# Designing an antibody against the endoribonuclease YoeB

The binder covers a surface of the bacterial endoribonuclease YoeB built mostly from strands and loops, where hydrophobic side chains sit among charged ones and exposed backbone. The binder is an antibody Fv, a pair of heavy and light variable domains.

Target sequence: MRLVWDPSAWEDYTHWQTIDRRVLKRVNTLIDSCLREPFAGIGKPEQLKYGAQGAWSRRITDEHRLVYLVDGDDLVILQARYHY

Starting design: VH: QVQLVQSGAEVKKPGASVKVSCKASGYTFTNYYIHWVRQAPGQGLEWMGYINSNSGETSYHQNFKDRVTMTRDTSISTAYMELSRLRSDDTAVYYCARPKFVLSPFGFLAIWGQGTTVTVSS VL: DIVMSQSPSSLSASVGDRVTITCKSSQSLYDDEIRKNLLAWYQQKPGKSPKLLIYWASRRASGVPDRFSGSGSGTDFTLTISSLQPEDFATYYCQQTSSGITFGQGTKLEIK

Here is the predicted structure of the unmutated complex.
């Protein structure tokens, strides 16, 4: 699969590069898992039920989620910060 | 080549039912939802609902909830839409459509069937 | 349902013209969780199935010419055709996917 970043998700990623390297490492681990198996694996992969129904998420922390979609052979990262 | 091929035109009387088929080819059928959209003559597009081709889970628009049933047969990569208790205002072209994103019900409908004309006349 | 209102309902234009079509939703289509507008534009020619042109309000679908562009956010959206070609005469629909699915009433674009 190709890894594709939405610009706002890239901003989230670079935020973690400067603010919290433990969170960054977790995000990298989740992305690696997504690239192998986008709908199964670590972080409790689940489809969002309210609001953006149709996007998938994995838990980074209690406060943050990795939000993504699959478009053909592309893993599209939409968000890597917050989850309200 | 990714495509959706629908069953042929139907003529029905009020009170009857119609079942339209939608056969997928060129992609993994169970990776995508199938949506159903209709268009009355000279009118706009009206969404009816979707089915998750993998799980069989459905979501119907309120206007059709009591009369529509969406099913699929994964062994032949085919989705179905059945509309019962037909009325003359159900006369329309019925489309099946596949979304852009894998296992997502977002209605960015990237692939459309050719349409099935259903005529309901008394 | 979220109501989608298109304007104008029809318009006549010549090859080479710049054309704009507007779409207004009864509720904001911006989703804070994924940071996207849940809006699409479709083209439909007589006797043919609709074709997806734009998703996320501004992203062109695969194979769509770059003379088509989408813009707007929240409740107000625009489809622009920068230089009209003979094959662009069709009916255009906006569509929301924030809460169920609703299409606008359509805009018929006719040759002068």
């Amino acid at each position: 699969m190709r890894l594709v970043w939405d610009p706002s998700a890239w901003e989230d990623y670079t935020h973690w590069q400067t603010i919290d390297r433990r969170v960054l490492k977790r995000v990298n681990t989740l992305i690696d898992s997504c690239l192998r198996e986008p709908f199964a694996g670590i972080g409790k992969p689940e489809q969002l039920k309210y609001g953006a129904q149709g996007a998938w998420s994995r838990r980074i922390t209690d406060e943050h989620r990795l939000v993504y979609l699959v478009d053909g052979d592309d893993l599209v990262i939409l968000q890597a910060r917050y989850h309200y | 080549q990714v495509q959706l091929v629908q069953s042929g035109a139907e003529v029905k009387k009020p009170g009857a039912s119609v079942k339209v088929s939608c056969k997928a080819s060129g992609y993994t059928f169970t990776n995508y939802y199938i949506h159903w959209v209709r268009q009355a003559p000279g009118q706009g597009l009206e969404w009816m609902g979707y089915i998750n081709s993998n799980s069989g889970e459905t979501s119907y628009h309120q206007n059709f909830k009591d009369r529509v049933t969406m099913t699929r047969d994964t062994s032949i990569s085919t989705a179905y839409m059945e509309l019962s208790r037909l009325r003359s205002d159900d006369t329309a072209v019925y489309y099946c459509a596949r979304p852009k994103f894998v296992l997502s019900p977002f209605g960015f409908l990237a692939i459309w069937g050719q349409g099935t004309t259903v005529t309901v006349s008394s | 349902d979220i109501v989608m209102s298109q304007s104008p309902s029809s318009l006549s234009a010549s090859v080479g013209d710049r054309v704009t079509i507007t779409c207004k939703s009864s509720q904001s289509l911006y989703d804070d969780e994924i940071r996207k507008n849940l809006l699409a534009w479709y083209q439909q020619k007589p006797g043919k199935s609709p074709k997806l042109l734009i998703y996320w309000a501004s992203r062109r679908a695969s194979g769509v010419p770059d003379r088509f562009s989408g813009s707007g956010s929240g409740t107000d959206f625009t489809l622009t055709i920068s230089s009209l070609q003979p094959e662009d005469f069709a009916t255009y629909y906006c569509q929301q996917t924030s809460s169920g699915i609703t299409f606008g009433q359509g805009t018929k674009l006719e040759i002068k």

Binder residues carry H: or L: for the heavy or light chain, and target residues have no prefix. Numbering is sequential along each chain and follows no antibody scheme. All structures and outcomes here are computed predictions, plausible but untested by experiment.

At the start, CDR-H3 lays H:F101 against L69 and D71, H:V102 and H:L103 against F39, and H:S104 through H:F106 along the loop around G54. H:K100 forms a salt bridge with D71. From CDR-L1, L:R35 pairs with D12 and L:K36 with D6. Each variant is compared with its parent, the best design so far.

## 1. L:E33D

Following L:E33D, the complex is predicted to be about equally stable. This CDR-L1 glutamate only grazes L48, Y50 and Q79. Aspartate, one carbon shorter, grazes these plus V67 and H83. With the charge preserved and neither acid firmly engaged, there is probably little to gain or lose. The starting design remains the parent.

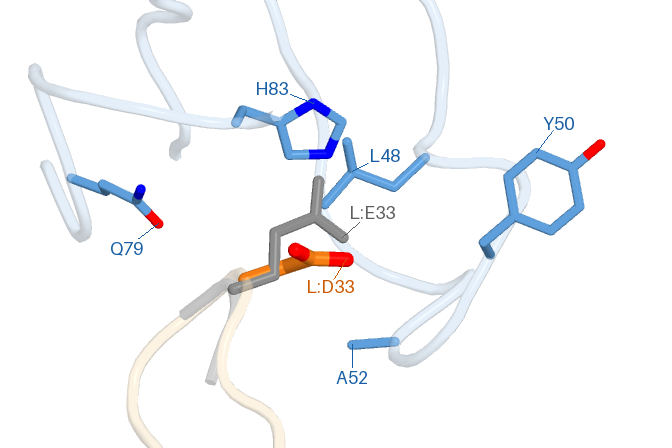
L:E33D, with the old side chain in gray, the new one in orange, and target residues L48, Y50, A52, Q79 and H83 in blue. Dashes in these pictures mark polar contacts in a single prediction; the discussion ignores those that don't recur across predictions.

## 2. H:Y33R + L:Y55T

The H:Y33R + L:Y55T variant shows greatly reduced predicted binding and is dropped. In the parent, H:Y33 in CDR-H1 brushes Q47, and the framework residue L:Y55 brushes D71. The variant cannot be placed reliably on the target, so its contacts are unknown. Either ring might support the binding loops, but the two effects cannot be separated.

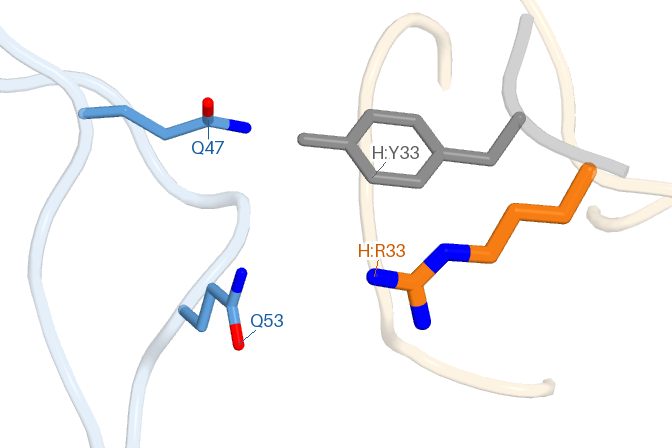
H:Y33R with target residues Q47 and Q53.

## 3. H:F101P + L:D32S

The expected effect of H:F101P + L:D32S on affinity is strongly detrimental. H:F101 rests against L69 and D71, whereas L:D32 in CDR-L1 has no lasting target contact. No trustworthy structure of the new complex emerges. Proline removes the aromatic ring and restricts the backbone, a plausible cost, though the serine may also contribute. Neither swap is kept.

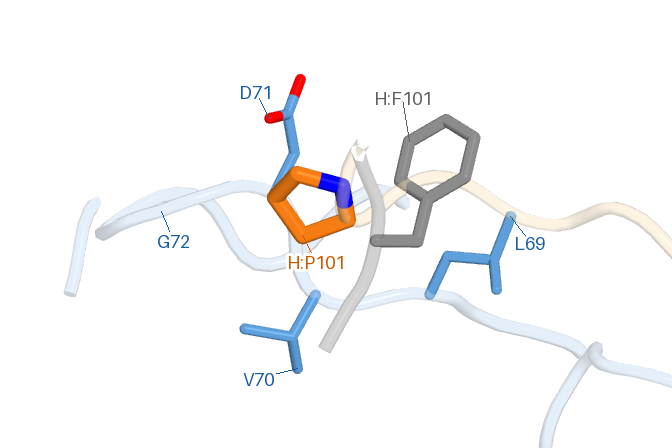
H:F101P laid onto the earlier design's pose, with target residues L69, V70, D71 and G72.

## 4. H:Y33H

In the H:Y33H variant, the modelled association is far weaker than in the parent, which stays. Histidine loses tyrosine's faint touch on Q47. Elsewhere, hydrogen bonds from H:L103 to W56 and H:S104 to G54 disappear, H:F106 leaves A55, and L:W56 gains L78. Such a large effect from a residue with so little contact suggests that the tyrosine works indirectly, perhaps by bracing CDR-H3.

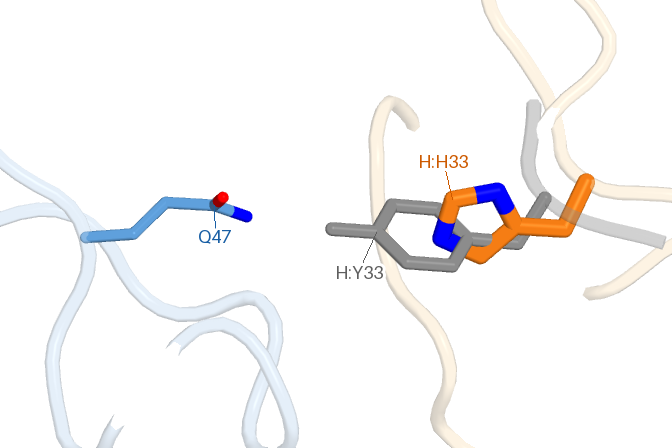
H:Y33H with target residue Q47.

## 5. L:E33H + L:S98N

With L:E33H + L:S98N, predicted binding gets better. Histidine settles against L48 and Y84, where glutamate made only glancing contacts. In CDR-L3, L:S98 skims G51, while the asparagine has no steady partner. A ring plausibly suits the leucine and tyrosine surfaces, but this variant alone cannot assign the credit. Both swaps enter the new parent.

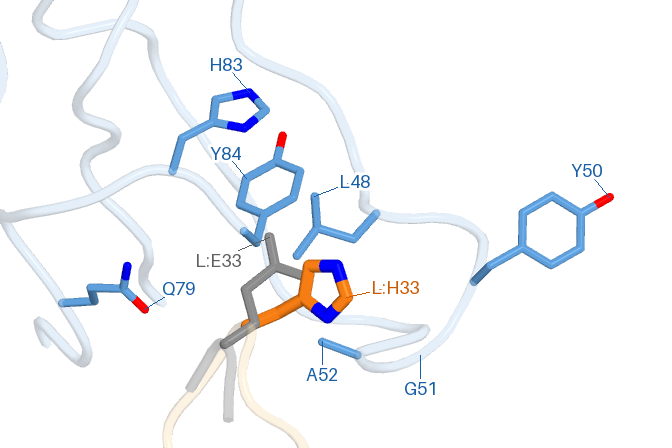
L:E33H with target residues L48, Y50, G51, A52, Q79, H83 and Y84.

## 6. H:Y33F + L:K36D

Carrying H:Y33F + L:K36D, the binder is predicted to bind far worse than the parent. L:K36D removes the salt bridge to D6 and substitutes a charge that D6 should repel. H:Y33F removes a hydroxyl and the light contact with Q47. L:R35 gains contacts with S8 and L78, but CDR-H3 loses its hydrogen bonds to W56 and G54. Either swap could be responsible, and both are discarded.

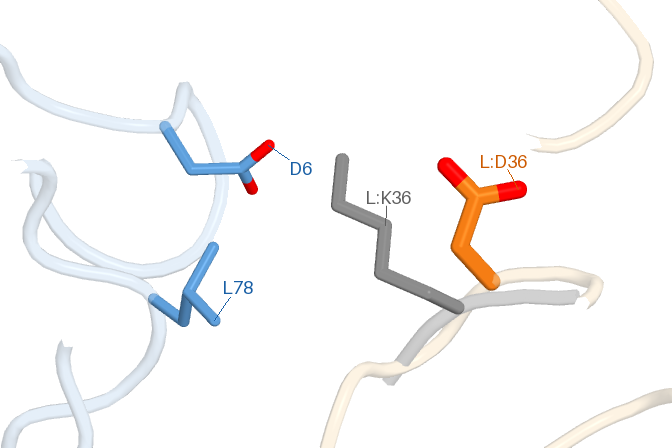
L:K36D with target residues D6 and L78.

## 7. L:H33D

Following L:H33D, the computed complex is less stable. Aspartate lies against H83 but gives up histidine's packing with L48 and Y84. Because L:N98 is unchanged, this comparison isolates position L:33. In this parent, the ring seems to fit better than a short acid with no salt bridge, and histidine is retained.

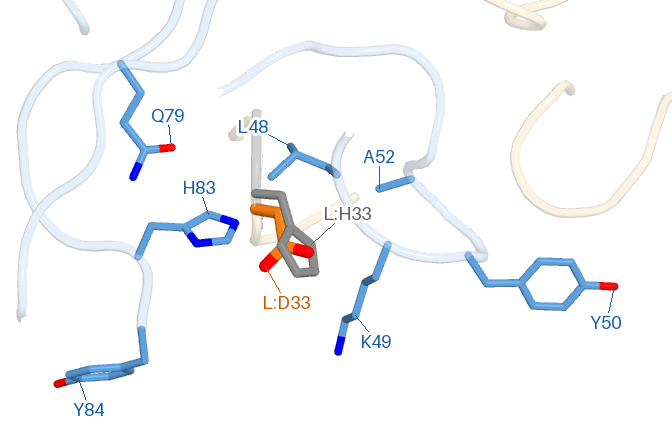
L:H33D with target residues L48, K49, Y50, A52, Q79, H83 and Y84.

## 8. L:D31K + L:K36R

The L:D31K + L:K36R variant shows sharply reduced binding in the prediction. L:D31 sits against G51 and A52 and hydrogen-bonds to the A52 backbone. Lysine, whose side chain cannot accept a hydrogen bond, keeps only the G51 contact. L:R36 preserves the D6 salt bridge and adds packing on D6 and L78. The charge reversal looks the likelier cause, though it is not isolated. The parent stands.

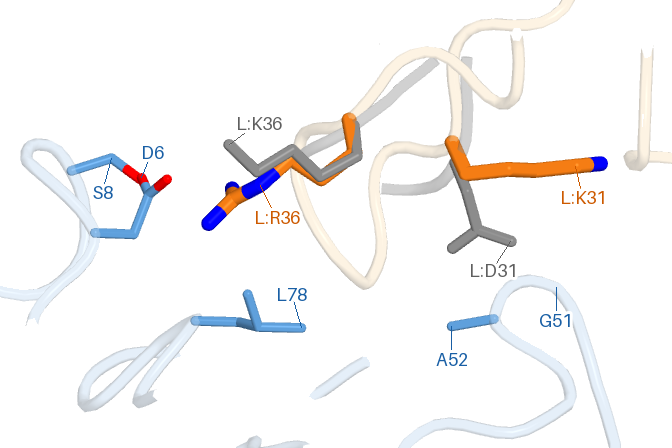
L:K36R and L:D31K with target residues D6, S8, G51, A52 and L78.

## 9. H:F101Y + H:S104R

The predicted effect of H:F101Y + H:S104R on affinity is very unfavorable, and the pair is set aside. Tyrosine keeps the contacts with L69 and D71. Arginine moves serine's backbone partner from G54 to Q53 and leans on both. H:P105 and H:F106 leave G54, and H:L103 loses its bond to W56, while H:Y32 gains one to G72. Added bulk may be hard to accommodate, but the contacts do not settle the cause.

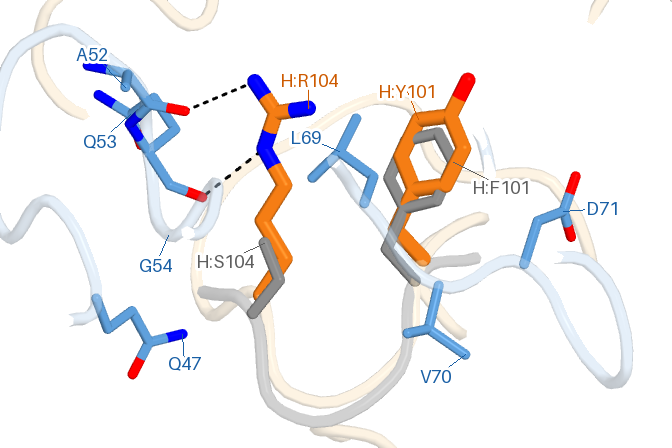
H:S104R and H:F101Y with target residues Q47, A52, Q53, G54, L69, V70 and D71.

## 10. H:S104A

In the H:S104A variant, binding is predicted to be stronger than in the parent. Alanine trades serine's hydrogen bond and packing at G54 for packing on Q53, which L:L38 now also reaches. A small methyl group may let this region settle more comfortably. H:L103, H:P105 and H:F106 lose the same contacts as in variant 9, so those losses alone are unlikely to explain that result. H:S104A is carried forward.

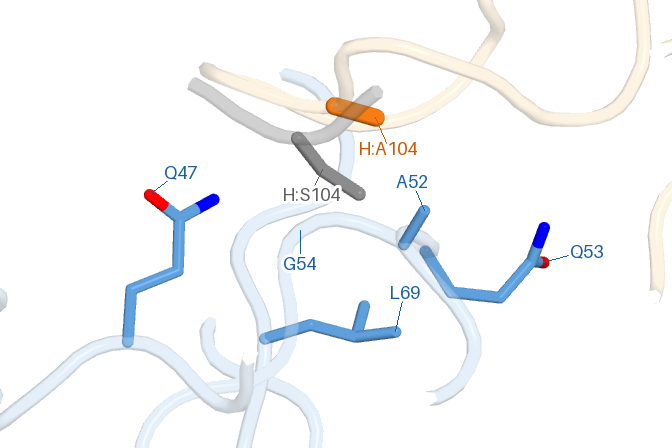
H:S104A with target residues Q47, A52, Q53, G54 and L69.

## 11. H:F101I + L:T97Y

When it comes to H:F101I + L:T97Y, modelled binding gets much worse. Isoleucine still meets L69 and D71 and adds G54. In CDR-L3, tyrosine presses on Q53, where threonine only skirted G51 and Q53, and L:R35 gains a hydrogen bond to Q79. These gains do not explain the outcome. Branched isoleucine may replace a flat ring poorly, or tyrosine may crowd its site. Neither is adopted.

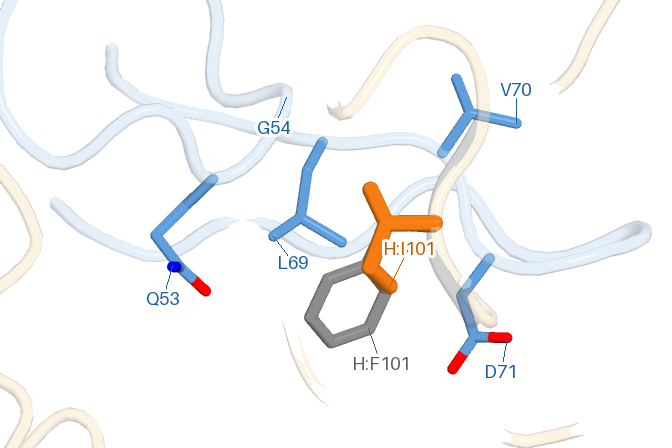
H:F101I with target residues Q53, G54, L69, V70 and D71.

## 12. L:K36S + L:T97V

Carrying L:K36S + L:T97V, the binder is expected to bind far worse, so the parent stays. Short, neutral serine loses the salt bridge to D6, while valine grazes G51 and Q53 just as threonine does. New contacts from H:F106 to Q53 and L:H33 to L48 do not compensate. Together with variant 6, this suggests that D6 favors a positive partner, although both variants contain a second swap.

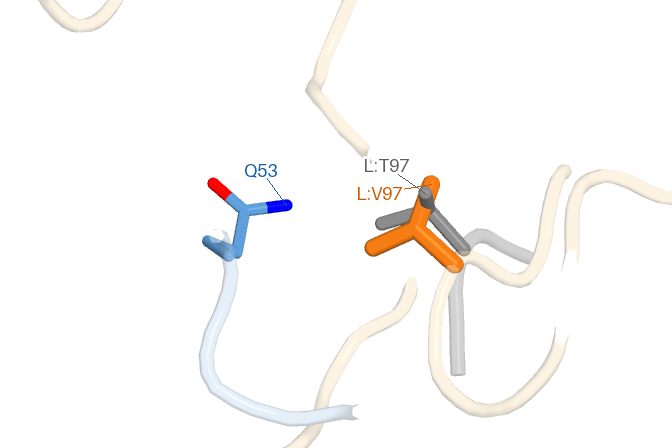
L:T97V with target residue Q53.

## 13. H:F101G

Following H:F101G, the complex is predicted to be far less stable. Glycine has no side chain to cover L69 and D71 and only brushes V70. It probably loosens the loop as well. This single swap supports what the paired swaps could only suggest: the phenylalanine matters in its own right. It stays in the parent.

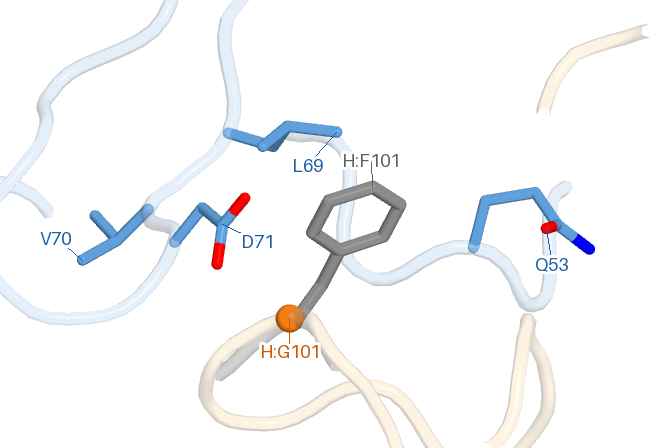
H:F101G with target residues Q53, L69, V70 and D71.

## 14. H:G107N

The H:G107N variant shows reduced computed binding and is not kept. This CDR-H3 glycine hardly reaches Q53, whereas asparagine hydrogen-bonds to its backbone. Bonds also appear from H:Y32 to G72 and L:R35 to Q79. The contacts leave the decline unexplained; perhaps the loop favors a backbone shape that glycine adopts more easily.

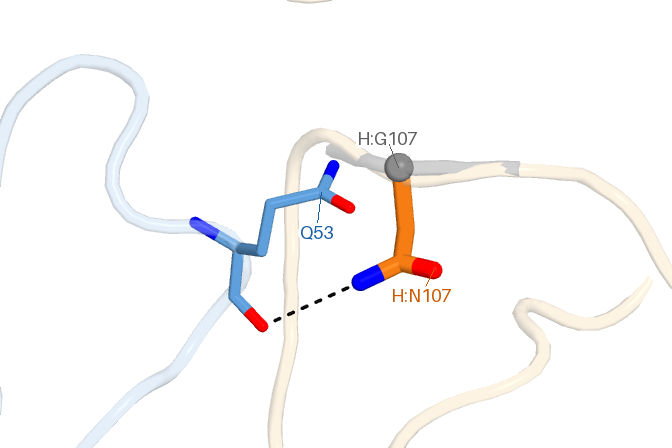
H:G107N with target residue Q53.

## 15. H:P105E + L:H33D

The expected effect of H:P105E + L:H33D on affinity is beneficial, and the pair makes the new parent. H:E105 keeps proline's packing on A52 and adds backbone-to-backbone hydrogen bonds with G51 and A52. Proline lacks a backbone NH, so replacing it may matter more than adding a charge.

L:H33, which in the parent lies against Y50 and Y84, gives way to an aspartate that forms a salt bridge with K49 and hydrogen bonds with H83. L:D31 also pairs with K49. Meanwhile L:R35 exchanges its links to D12 and R81 for a hydrogen bond to Q79, and H:L103 loses its bond to Q47. L:H33D was unfavorable in variant 7, so either its value depends on the surrounding design or H:P105E outweighs its cost.

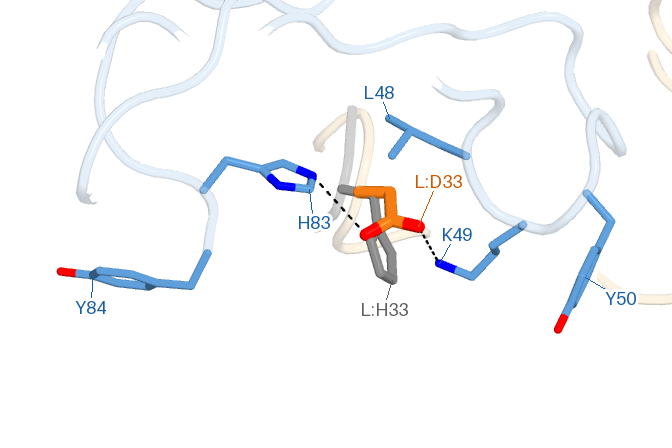
L:H33D with target residues L48, K49, Y50, H83 and Y84.

## 16. H:L103Y

In the H:L103Y variant, predicted binding is about as strong as in the parent. Leucine and tyrosine both rest on F39, and L:R35 regains its hydrogen bond to the R81 backbone. F39 appears to accept either an aliphatic or an aromatic partner. With no clear gain, leucine stays.

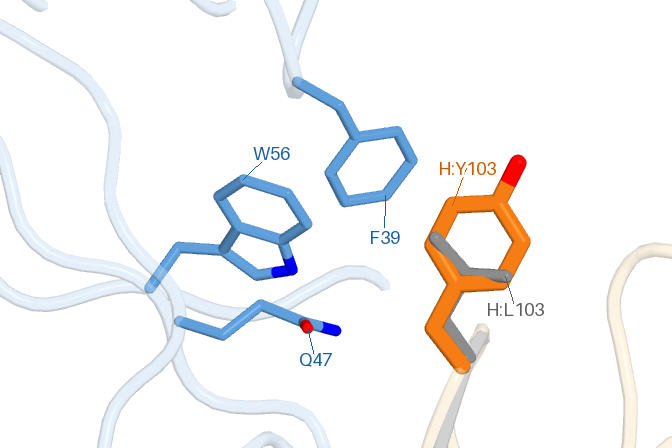
H:L103Y with target residues F39, Q47 and W56.

## 17. L:D33E

With L:D33E, modelled binding stays about where it was. Glutamate gives up the K49 salt bridge and the H83 hydrogen bonds, but lies along L48 and K49 and bonds to the K49 backbone. The exchange seems roughly even, echoing the tie between these acids in variant 1. Aspartate is retained.

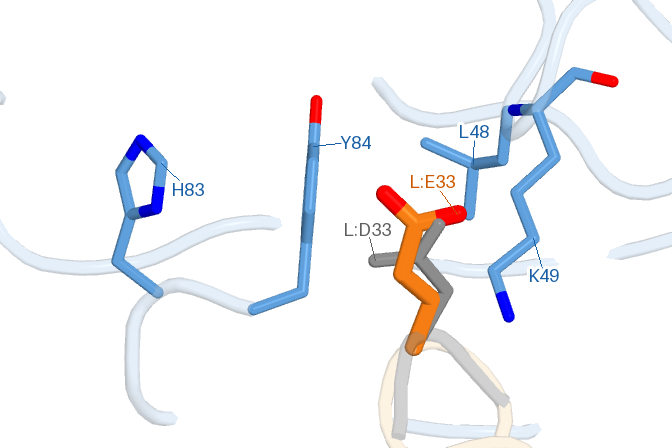
L:D33E with target residues L48, K49, H83 and Y84.

## What YoeB wants from a binder

The best design is variant 15, which is predicted to bind far better than the start and has a confidently modelled interface. Its net swaps are H:S104A + H:P105E + L:E33D + L:S98N.

Final design: VH: QVQLVQSGAEVKKPGASVKVSCKASGYTFTNYYIHWVRQAPGQGLEWMGYINSNSGETSYHQNFKDRVTMTRDTSISTAYMELSRLRSDDTAVYYCARPKFVLAEFGFLAIWGQGTTVTVSS VL: DIVMSQSPSSLSASVGDRVTITCKSSQSLYDDDIRKNLLAWYQQKPGKSPKLLIYWASRRASGVPDRFSGSGSGTDFTLTISSLQPEDFATYYCQQTNSGITFGQGTKLEIK

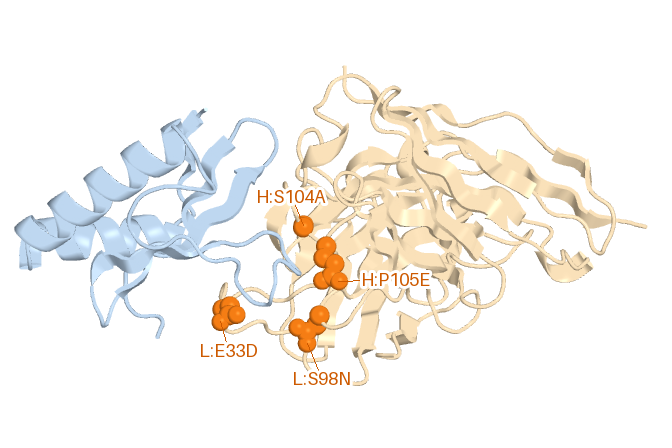
The whole final complex, with the target in pale blue, the binder in pale orange, and side chains that differ from the start as orange spheres.

Along the target strand from L69 to D71, the predictions favor phenylalanine at H:101. It is flanked by the H:K100 salt bridge to D71 and the H:V102 backbone bond to V70, neither tested by a swap. Beside F39, H:103 takes leucine or tyrosine. Against the loop from G51 to Q53, the favored arrangement is a small alanine at H:104, a backbone free to hydrogen-bond at H:105, and glycine at H:107.

In the light chain, the favored design matches charges. Acids at L:31, L:32 and L:33 gather around K49, with aspartate or glutamate serving at L:33, while L:K36 and L:R59 pair with D6.

The predictions argue against stripping the ring from H:F101 or replacing H:Y33, however slight the tyrosine's direct contact. Less certainly, because the swaps come in pairs, they discourage reversing the charge at L:31, removing the positive charge at L:36, or placing a bulky arginine at H:104. Extra contacts alone do not ensure better predicted binding on this surface.